The target was FliS, a flagellar secretion chaperone from Panacagrimonas, possibly represented here by a single domain. Its binding site was a mostly helical surface, and the binder was a 72-residue miniprotein. Structures and binding changes alike were computed, with nothing measured in the lab.

Target sequence: MGAMIRMQALRQYQHSSVDCVTASASPHQLIAMLLEGALDRIAQARGAARNGDRASRLKNVASSIAILEYLNLSLDRGAGGLSERLAALYDFCLRHLAQANAADDADMLDDVADVLRPIKQAWDEMPRGPGMR

Starting binder: NDWLDILLSLLNAGIARFGSSEELERIKKQIEELKEKEDDISDEEFDKRFNEIMSEMKKVIMKVIDEHAEEQ

Co-folded model of the target and the binder:
Amino acid sequence: MGAMIRMQALRQYQHSSVDCVTASASPHQLIAMLLEGALDRIAQARGAARNGDRASRLKNVASSIAILEYLNLSLDRGAGGLSERLAALYDFCLRHLAQANAADDADMLDDVADVLRPIKQAWDEMPRGPGMR
Amino acid sequence: NDWLDILLSLLNAGIARFGSSEELERIKKQIEELKEKEDDISDEEFDKRFNEIMSEMKKVIMKVIDEHAEEQ
Repeated sequence: MGAMIRMQALRQYQHSSVDCVTASASPHQLIAMLLEGALDRIAQARGAARNGDRASRLKNVASSIAILEYLNLSLDRGAGGLSERLAALYDFCLRHLAQANAADDADMLDDVADVLRPIKQAWDEMPRGPGMR
Repeated sequence: NDWLDILLSLLNAGIARFGSSEELERIKKQIEELKEKEDDISDEEFDKRFNEIMSEMKKVIMKVIDEHAEEQ
């Protein structure tokens, strides 16, 4: 169950407690922004690749790589095996983004999106307290 | 469970990945100052300052990411 493991791994960014997350602002929002940002840039790179726009493709892949590296560095390594599994998923994505650039292979961008999209969906659906919908 | 500690961890990861900048160091100092004052201010004032830090951090982090990507 790849989706179950990914959902469990996302909780590693909040391992101490998830019971009382305020609606106004929280570190949860920063992670949500980064995940959405990575997916947006991957989608733009995929479109650029199909349109033959190499400059836009390379820029958007580089941005996605930077976001995923940041997410990977932000993981709490002391949280246990779920954190290690999420790190492995980010590492998979980073390798595929690098190969997508090197080989001009837009299909590898689809593979990355397929891994990240369930992670973002699970993150968006996590309980956060009042104001979260 | 301390959101300021989580936010400091995220900020320090950003500095490690993208390098320090005047903007990132300013945000770090704001988080550290809020952490020192949290027991001395109201929950309302804490939330106000936390929201301001979060808003600035979102803007600066994405700016730094895009600038770093352009240099690659």

The site centered on the target's hydrophobic P27, L30, M33, A66, I67, Y70 and L73, bordered by charged R41, K59 and E69 and by loop residues A25 and S26. The binder met it with helices 1 and 3. Below, residues belong to the binder unless assigned to the target.

In the first step, R17P+D66N was engineered into the starting design and greatly loosened predicted binding. R17 in helix 1 had formed a salt bridge with target E69, and D66 in helix 3 another with target R41. The variant had no reliable docked structure, plausibly because both charges were gone and proline disrupts helices.

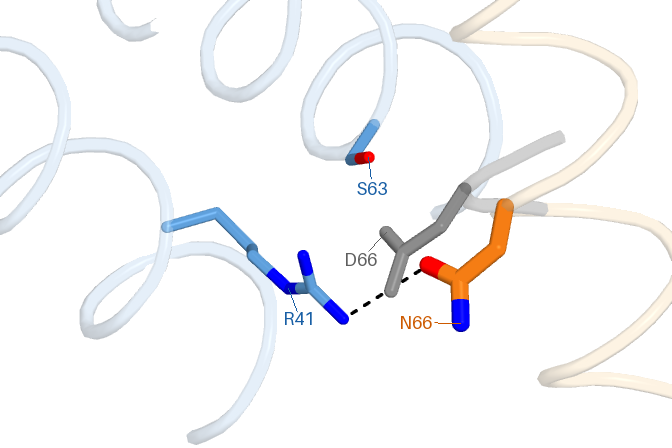
D66N near target R41 and S63, with the old side chain gray, the new one orange and target residues blue. Only one of the repeated predictions is pictured each time, with dashes for its possible hydrogen bonds; the text counts only contacts that most of the models share.

The S9Y+F50Y changes seemed to help in the model, and this design became the running best. S9 had made no consistent contact, whereas Y9 reached target S74 and hydrogen-bonded to the backbone of target L75. In helix 3, F50 had lain against target A25, S26 and P27; Y50 kept only A25 but hydrogen-bonded to its backbone. Tyrosine may suit these loops, whose backbone groups can accept a partner.

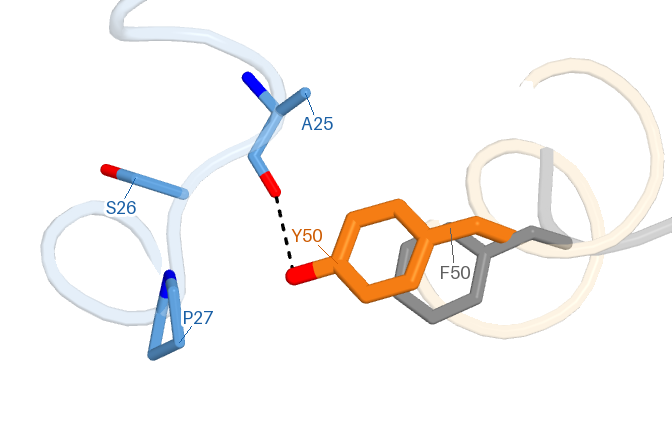
F50Y beside target A25, S26 and P27.

Compared with the running best, A13Y+Y50H was computed to be far worse. A13 had touched target Y70 and L73, but the bulky Y13 retained only L73. H50 traded the backbone hydrogen bond to target A25 for a bond to target S26. The binder shifted, suggesting that one or both rings fitted poorly.

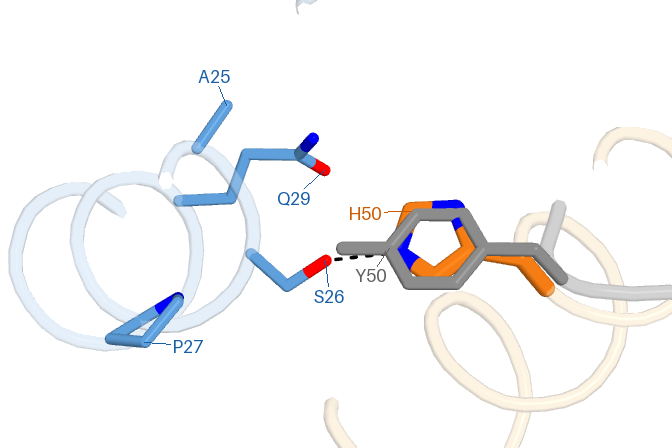
Y50H with target A25, S26, P27 and Q29.

Predicted affinity after L10A+A13V stood about level with that of the running best. Shortening L10 in helix 1 removed its contact with target L30 but spared the backbone hydrogen bond to target Y70. V13 retained both of alanine's partners. The binder moved and D47 gained a salt bridge with target R133, so gains may have masked losses.

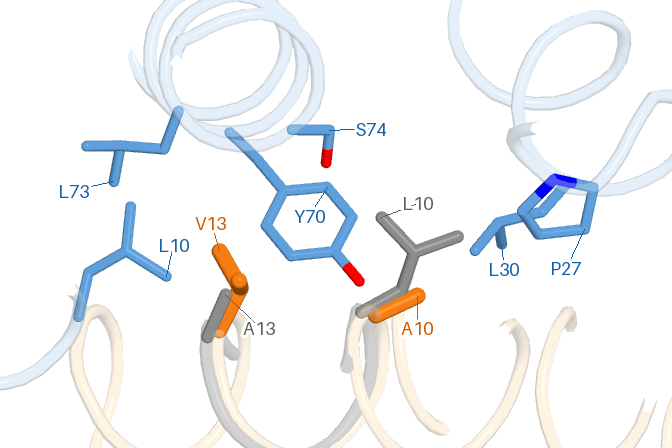
L10A+A13V near target L30, Y70 and L73, with the old binder laid onto the new pose.

Per the model, Y9E+K58Q probably left affinity about unchanged. E9 lost the tyrosine's contacts. In helix 3, Q58 stayed against target M33 but gave up lysine's hydrogen bond to target Q29 and its contact with target L30. Neither original side chain appeared essential.

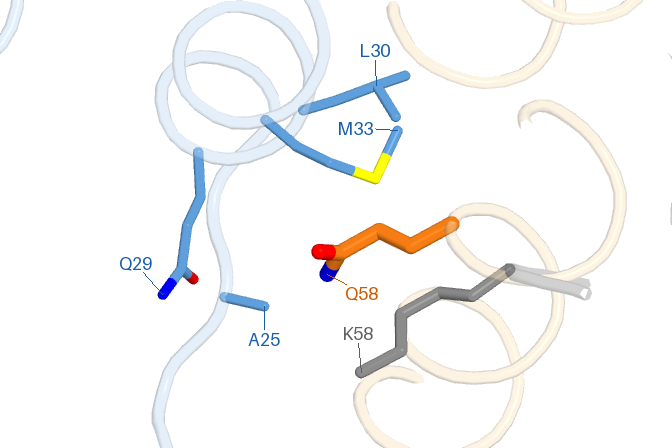
K58Q beside target Q29, L30 and M33.

Introduced into the running best, L7V+Y9R loosened predicted binding. In helix 1, L7 had rested on target P27, which the shorter valine only grazed. R9 left target S74 and L75 for target D76. Since losing Y9 had just been tolerated, poorer coverage of the proline was a plausible cause, though arginine itself might have interfered.

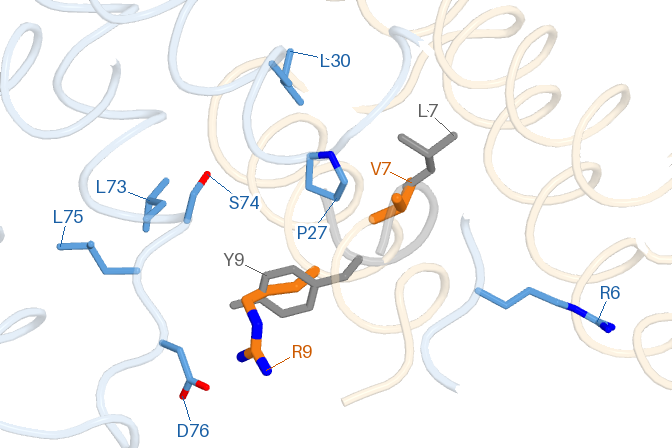
L7V+Y9R near target P27, S74, L75 and D76.

The A13I+M54F changes appeared to help in the prediction and gave the new running best. I13 offered target Y70 and L73 more hydrocarbon than alanine had. In helix 3, M54 had touched target Q29 and L30, and F54 extended this to target A25 and S26. Fuller packing probably outweighed the lost hydrogen bond from K58 to target Q29, although the two contributions could not be separated.

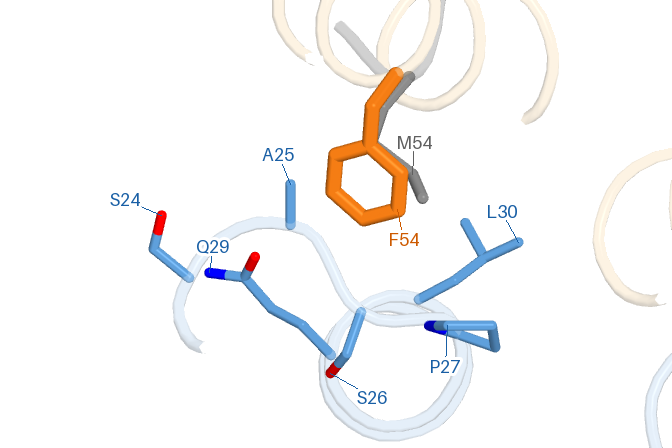
M54F among target A25, S26, Q29 and L30.

Against that design, L11Y+F54Y was predicted to be much worse, and no dependable pose emerged. L11 in helix 1 had only brushed target Y70, while F54 had covered four target residues. Either the larger ring at 11 or the added hydroxyl at 54 might have upset the fit.

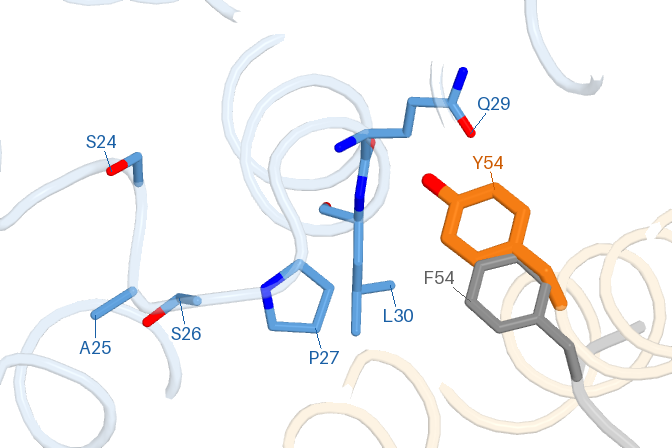
F54Y near target A25, S26, Q29 and L30.

Computed affinity after I61W stood far below that of the running best. Like isoleucine, tryptophan at this helix 3 position touched target Y70, but L10 lost target L30, M62 lost target R41 and I65 lost target A66. The large ring probably wedged neighboring contacts apart.

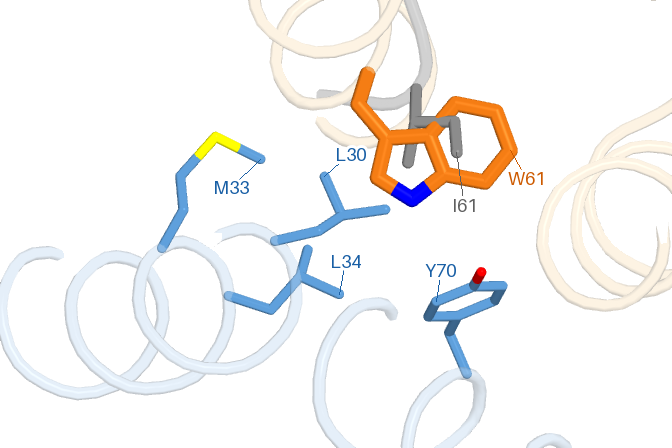
I61W with target L30, M33, L34 and Y70.

According to the model, L10V+F54L probably lowered affinity. V10 still reached target L30 and Y70, but L54 touched only target P27 and Q29, giving up three of phenylalanine's partners. The binder shifted, and W3 and Y9 lost contacts too. The smaller side chains may have supported the original pose less well.

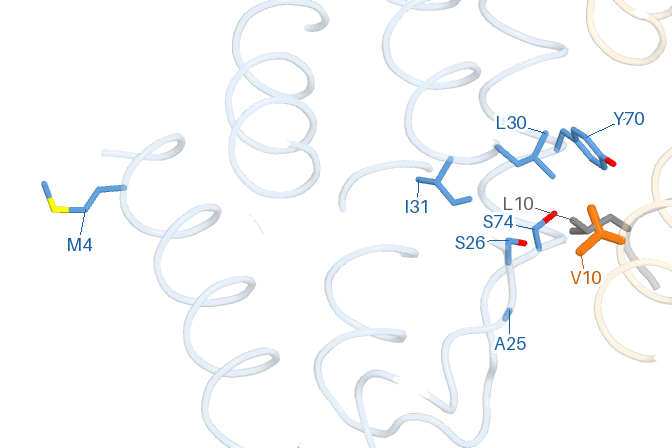
L10V near target L30, I31, Y70 and S74.

Built into the running best, K58G roughly preserved predicted binding. Lysine had lain against target M33, which glycine scarcely reached, and L10 lost target L30. As a lone change, this indicated that the side chain at 58 contributed little.

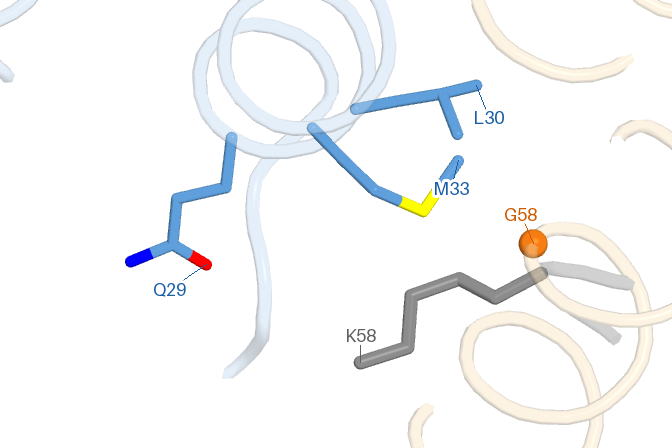
K58G beside target Q29, L30 and M33.

The I13P+F54M changes seemed to hurt badly in the model. P13 kept target L73 but lost target Y70, M54 covered less than the ring had, and the distant salt bridge from E70 to target K59 disappeared. Methionine had served at 54 earlier, so distortion of helix 1 by proline was the likelier cause.

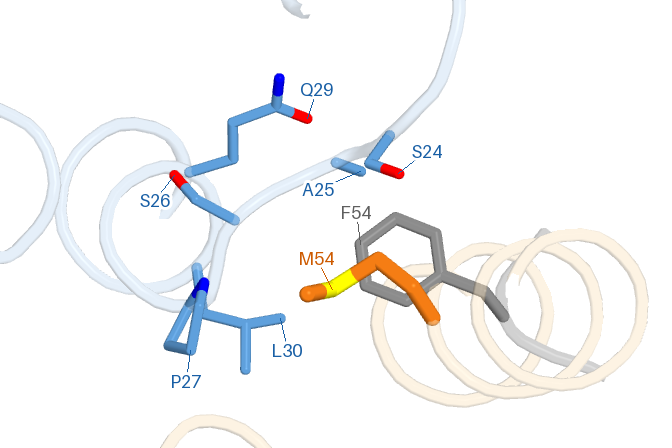
F54M among target A25, S26, Q29 and L30.

Relative to the running best, W3S+I61R was computed to be far worse, with no trustworthy pose. W3, near the start of helix 1, had spread over target T22, A25, S26 and P27. Serine removed that broad surface, while arginine put a long, charged chain where isoleucine had met target Y70. Either could have been responsible.

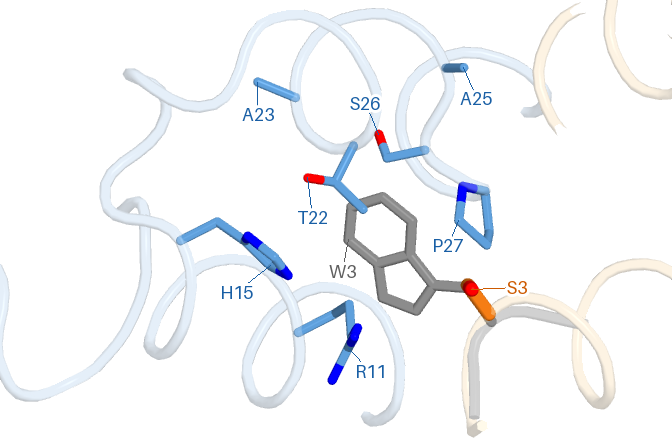
W3S near target T22, A25, S26 and P27, with the variant laid onto the earlier design's pose.

Predicted affinity after W3N stood above that of the running best, and the change was carried forward. Of tryptophan's four partners, asparagine kept only target P27, so the contacts did not explain the gain. A small polar residue was evidently acceptable here, which pointed toward I61R as the previous step's problem.

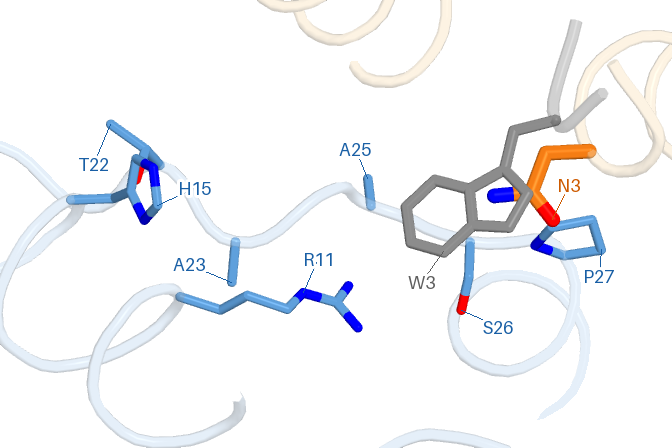
W3N near target T22, A25, S26 and P27.

Per the model, F18G+E70N probably lowered affinity sharply. F18 in helix 1 had covered target A66 and Y70, and glycine made no lasting contact. In helix 3, neutral N70 could not keep the salt bridge with target K59. Hydrophobic packing and a charge pair were lost together, so neither could be singled out.

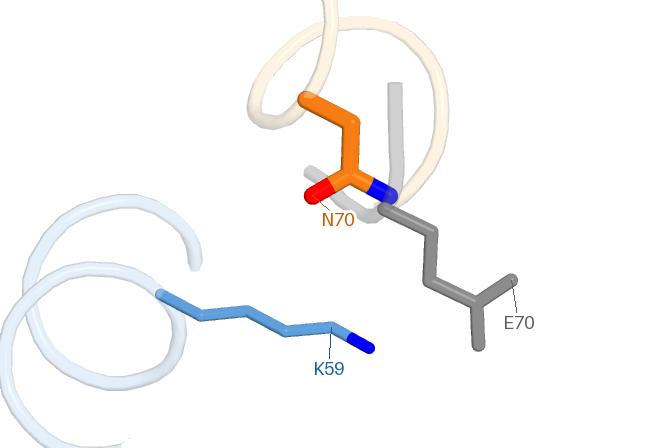
E70N beside target K59.

Engineered into the running best, I61Y greatly weakened predicted binding. Tyrosine kept isoleucine's contact with target Y70, added a hydrogen bond to it and reached target L30, while Y9 lost target S74. The added contacts thus brought no net benefit. Taken with tryptophan and arginine, this suggested that position 61 had little room for large side chains.

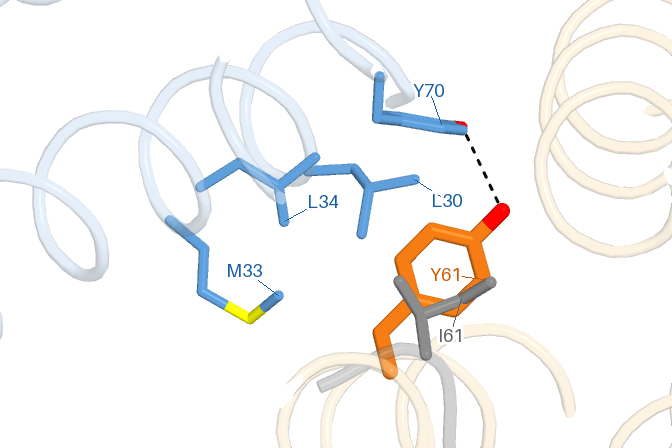
I61Y with target L30, M33, L34 and Y70.

The K58S+A69S changes seemed to hurt in the prediction. S58 still touched target M33. Late in helix 3, S69 kept alanine's contacts with target A62 and S63 and added a hydrogen bond to the backbone of the former. The contacts offered no clear explanation, but because 58 had tolerated glycine, a hydroxyl at 69 was the stronger suspect.

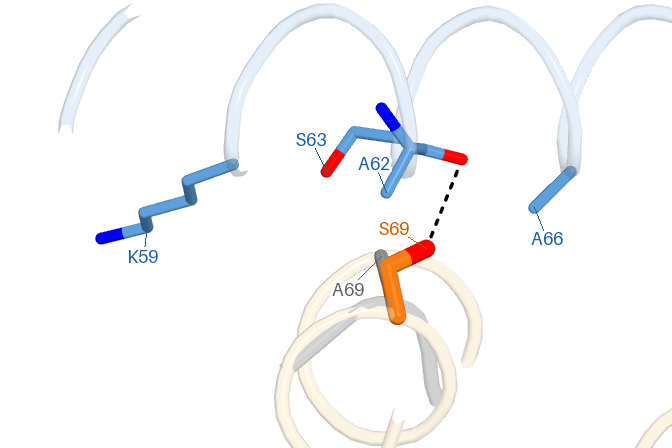
A69S near target K59, A62, S63 and A66.

Set against the running best, D47L+F54Y was computed to be about equivalent. In helix 3, D47 had lacked a stable partner, whereas leucine reached target V18 and V21. Y54 kept target A25 and S26 and hydrogen-bonded to the backbone of target S26 and L30, but L10 and M62 each lost a contact. Tyrosine could therefore be accommodated at 54, casting suspicion on L11Y in the earlier pairing.

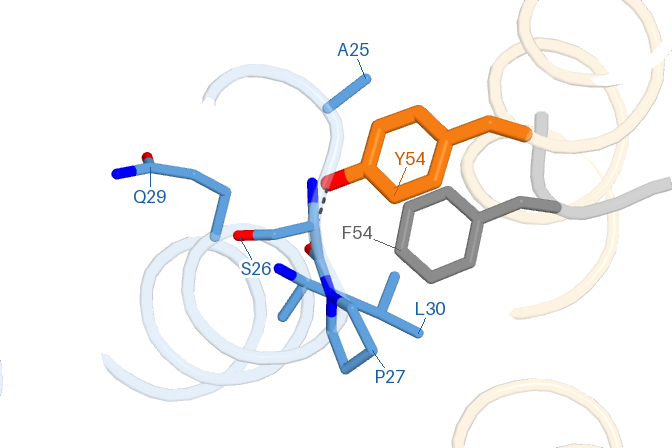
F54Y with target A25, S26, P27, Q29 and L30.

Predicted affinity after I13F+F18M stood far below that of the running best. F13 touched target L73 and S74 but no longer target Y70, and M18 failed to hold target A66 or Y70. Both changes withdrew packing from the same target tyrosine, a likely reason for the decline.

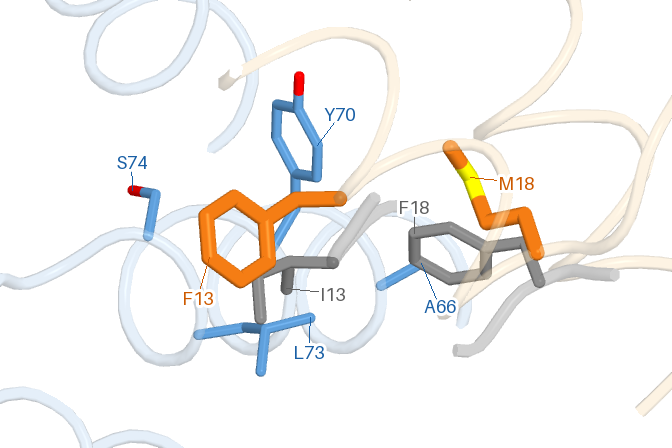
I13F+F18M near target A66, Y70, L73 and S74.

The best design overall carried W3N+S9Y+A13I+F50Y+M54F. It was predicted to bind far better than the starting design, with a confidently modelled interface.

Final binder: NDNLDILLYLLNIGIARFGSSEELERIKKQIEELKEKEDDISDEEFDKRYNEIFSEMKKVIMKVIDEHAEEQ

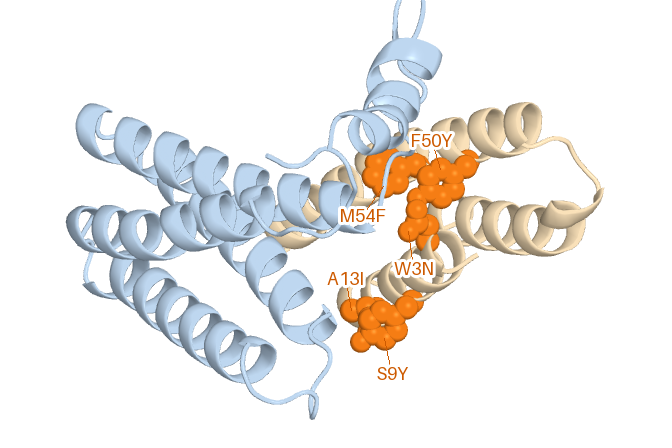
The final complex, with the target pale blue, the binder pale orange and side chains that differ from the start as orange spheres.

The predictions favored closely fitted hydrophobic packing around target Y70: isoleucine at 13, phenylalanine at 18 and a compact isoleucine at 61, with the backbone at 10 supplying a hydrogen bond. Around target A25 to L30, they favored leucine at 7 and aromatic rings at 50 and 54. The favored designs also kept alanine at 69 and paired R17, D66 and E70 with target E69, R41 and K59, though none of these was tested alone. Position 3 did better with asparagine than with tryptophan, 58 was permissive, and Y9 appeared replaceable.

The clearest thing to avoid was bulk at 61. Designs with aromatic rings at 13, proline within helix 1 or no ring at 18 also fared poorly, always alongside a second change. Across these predictions, a side chain that fitted its space mattered more than one that added contacts.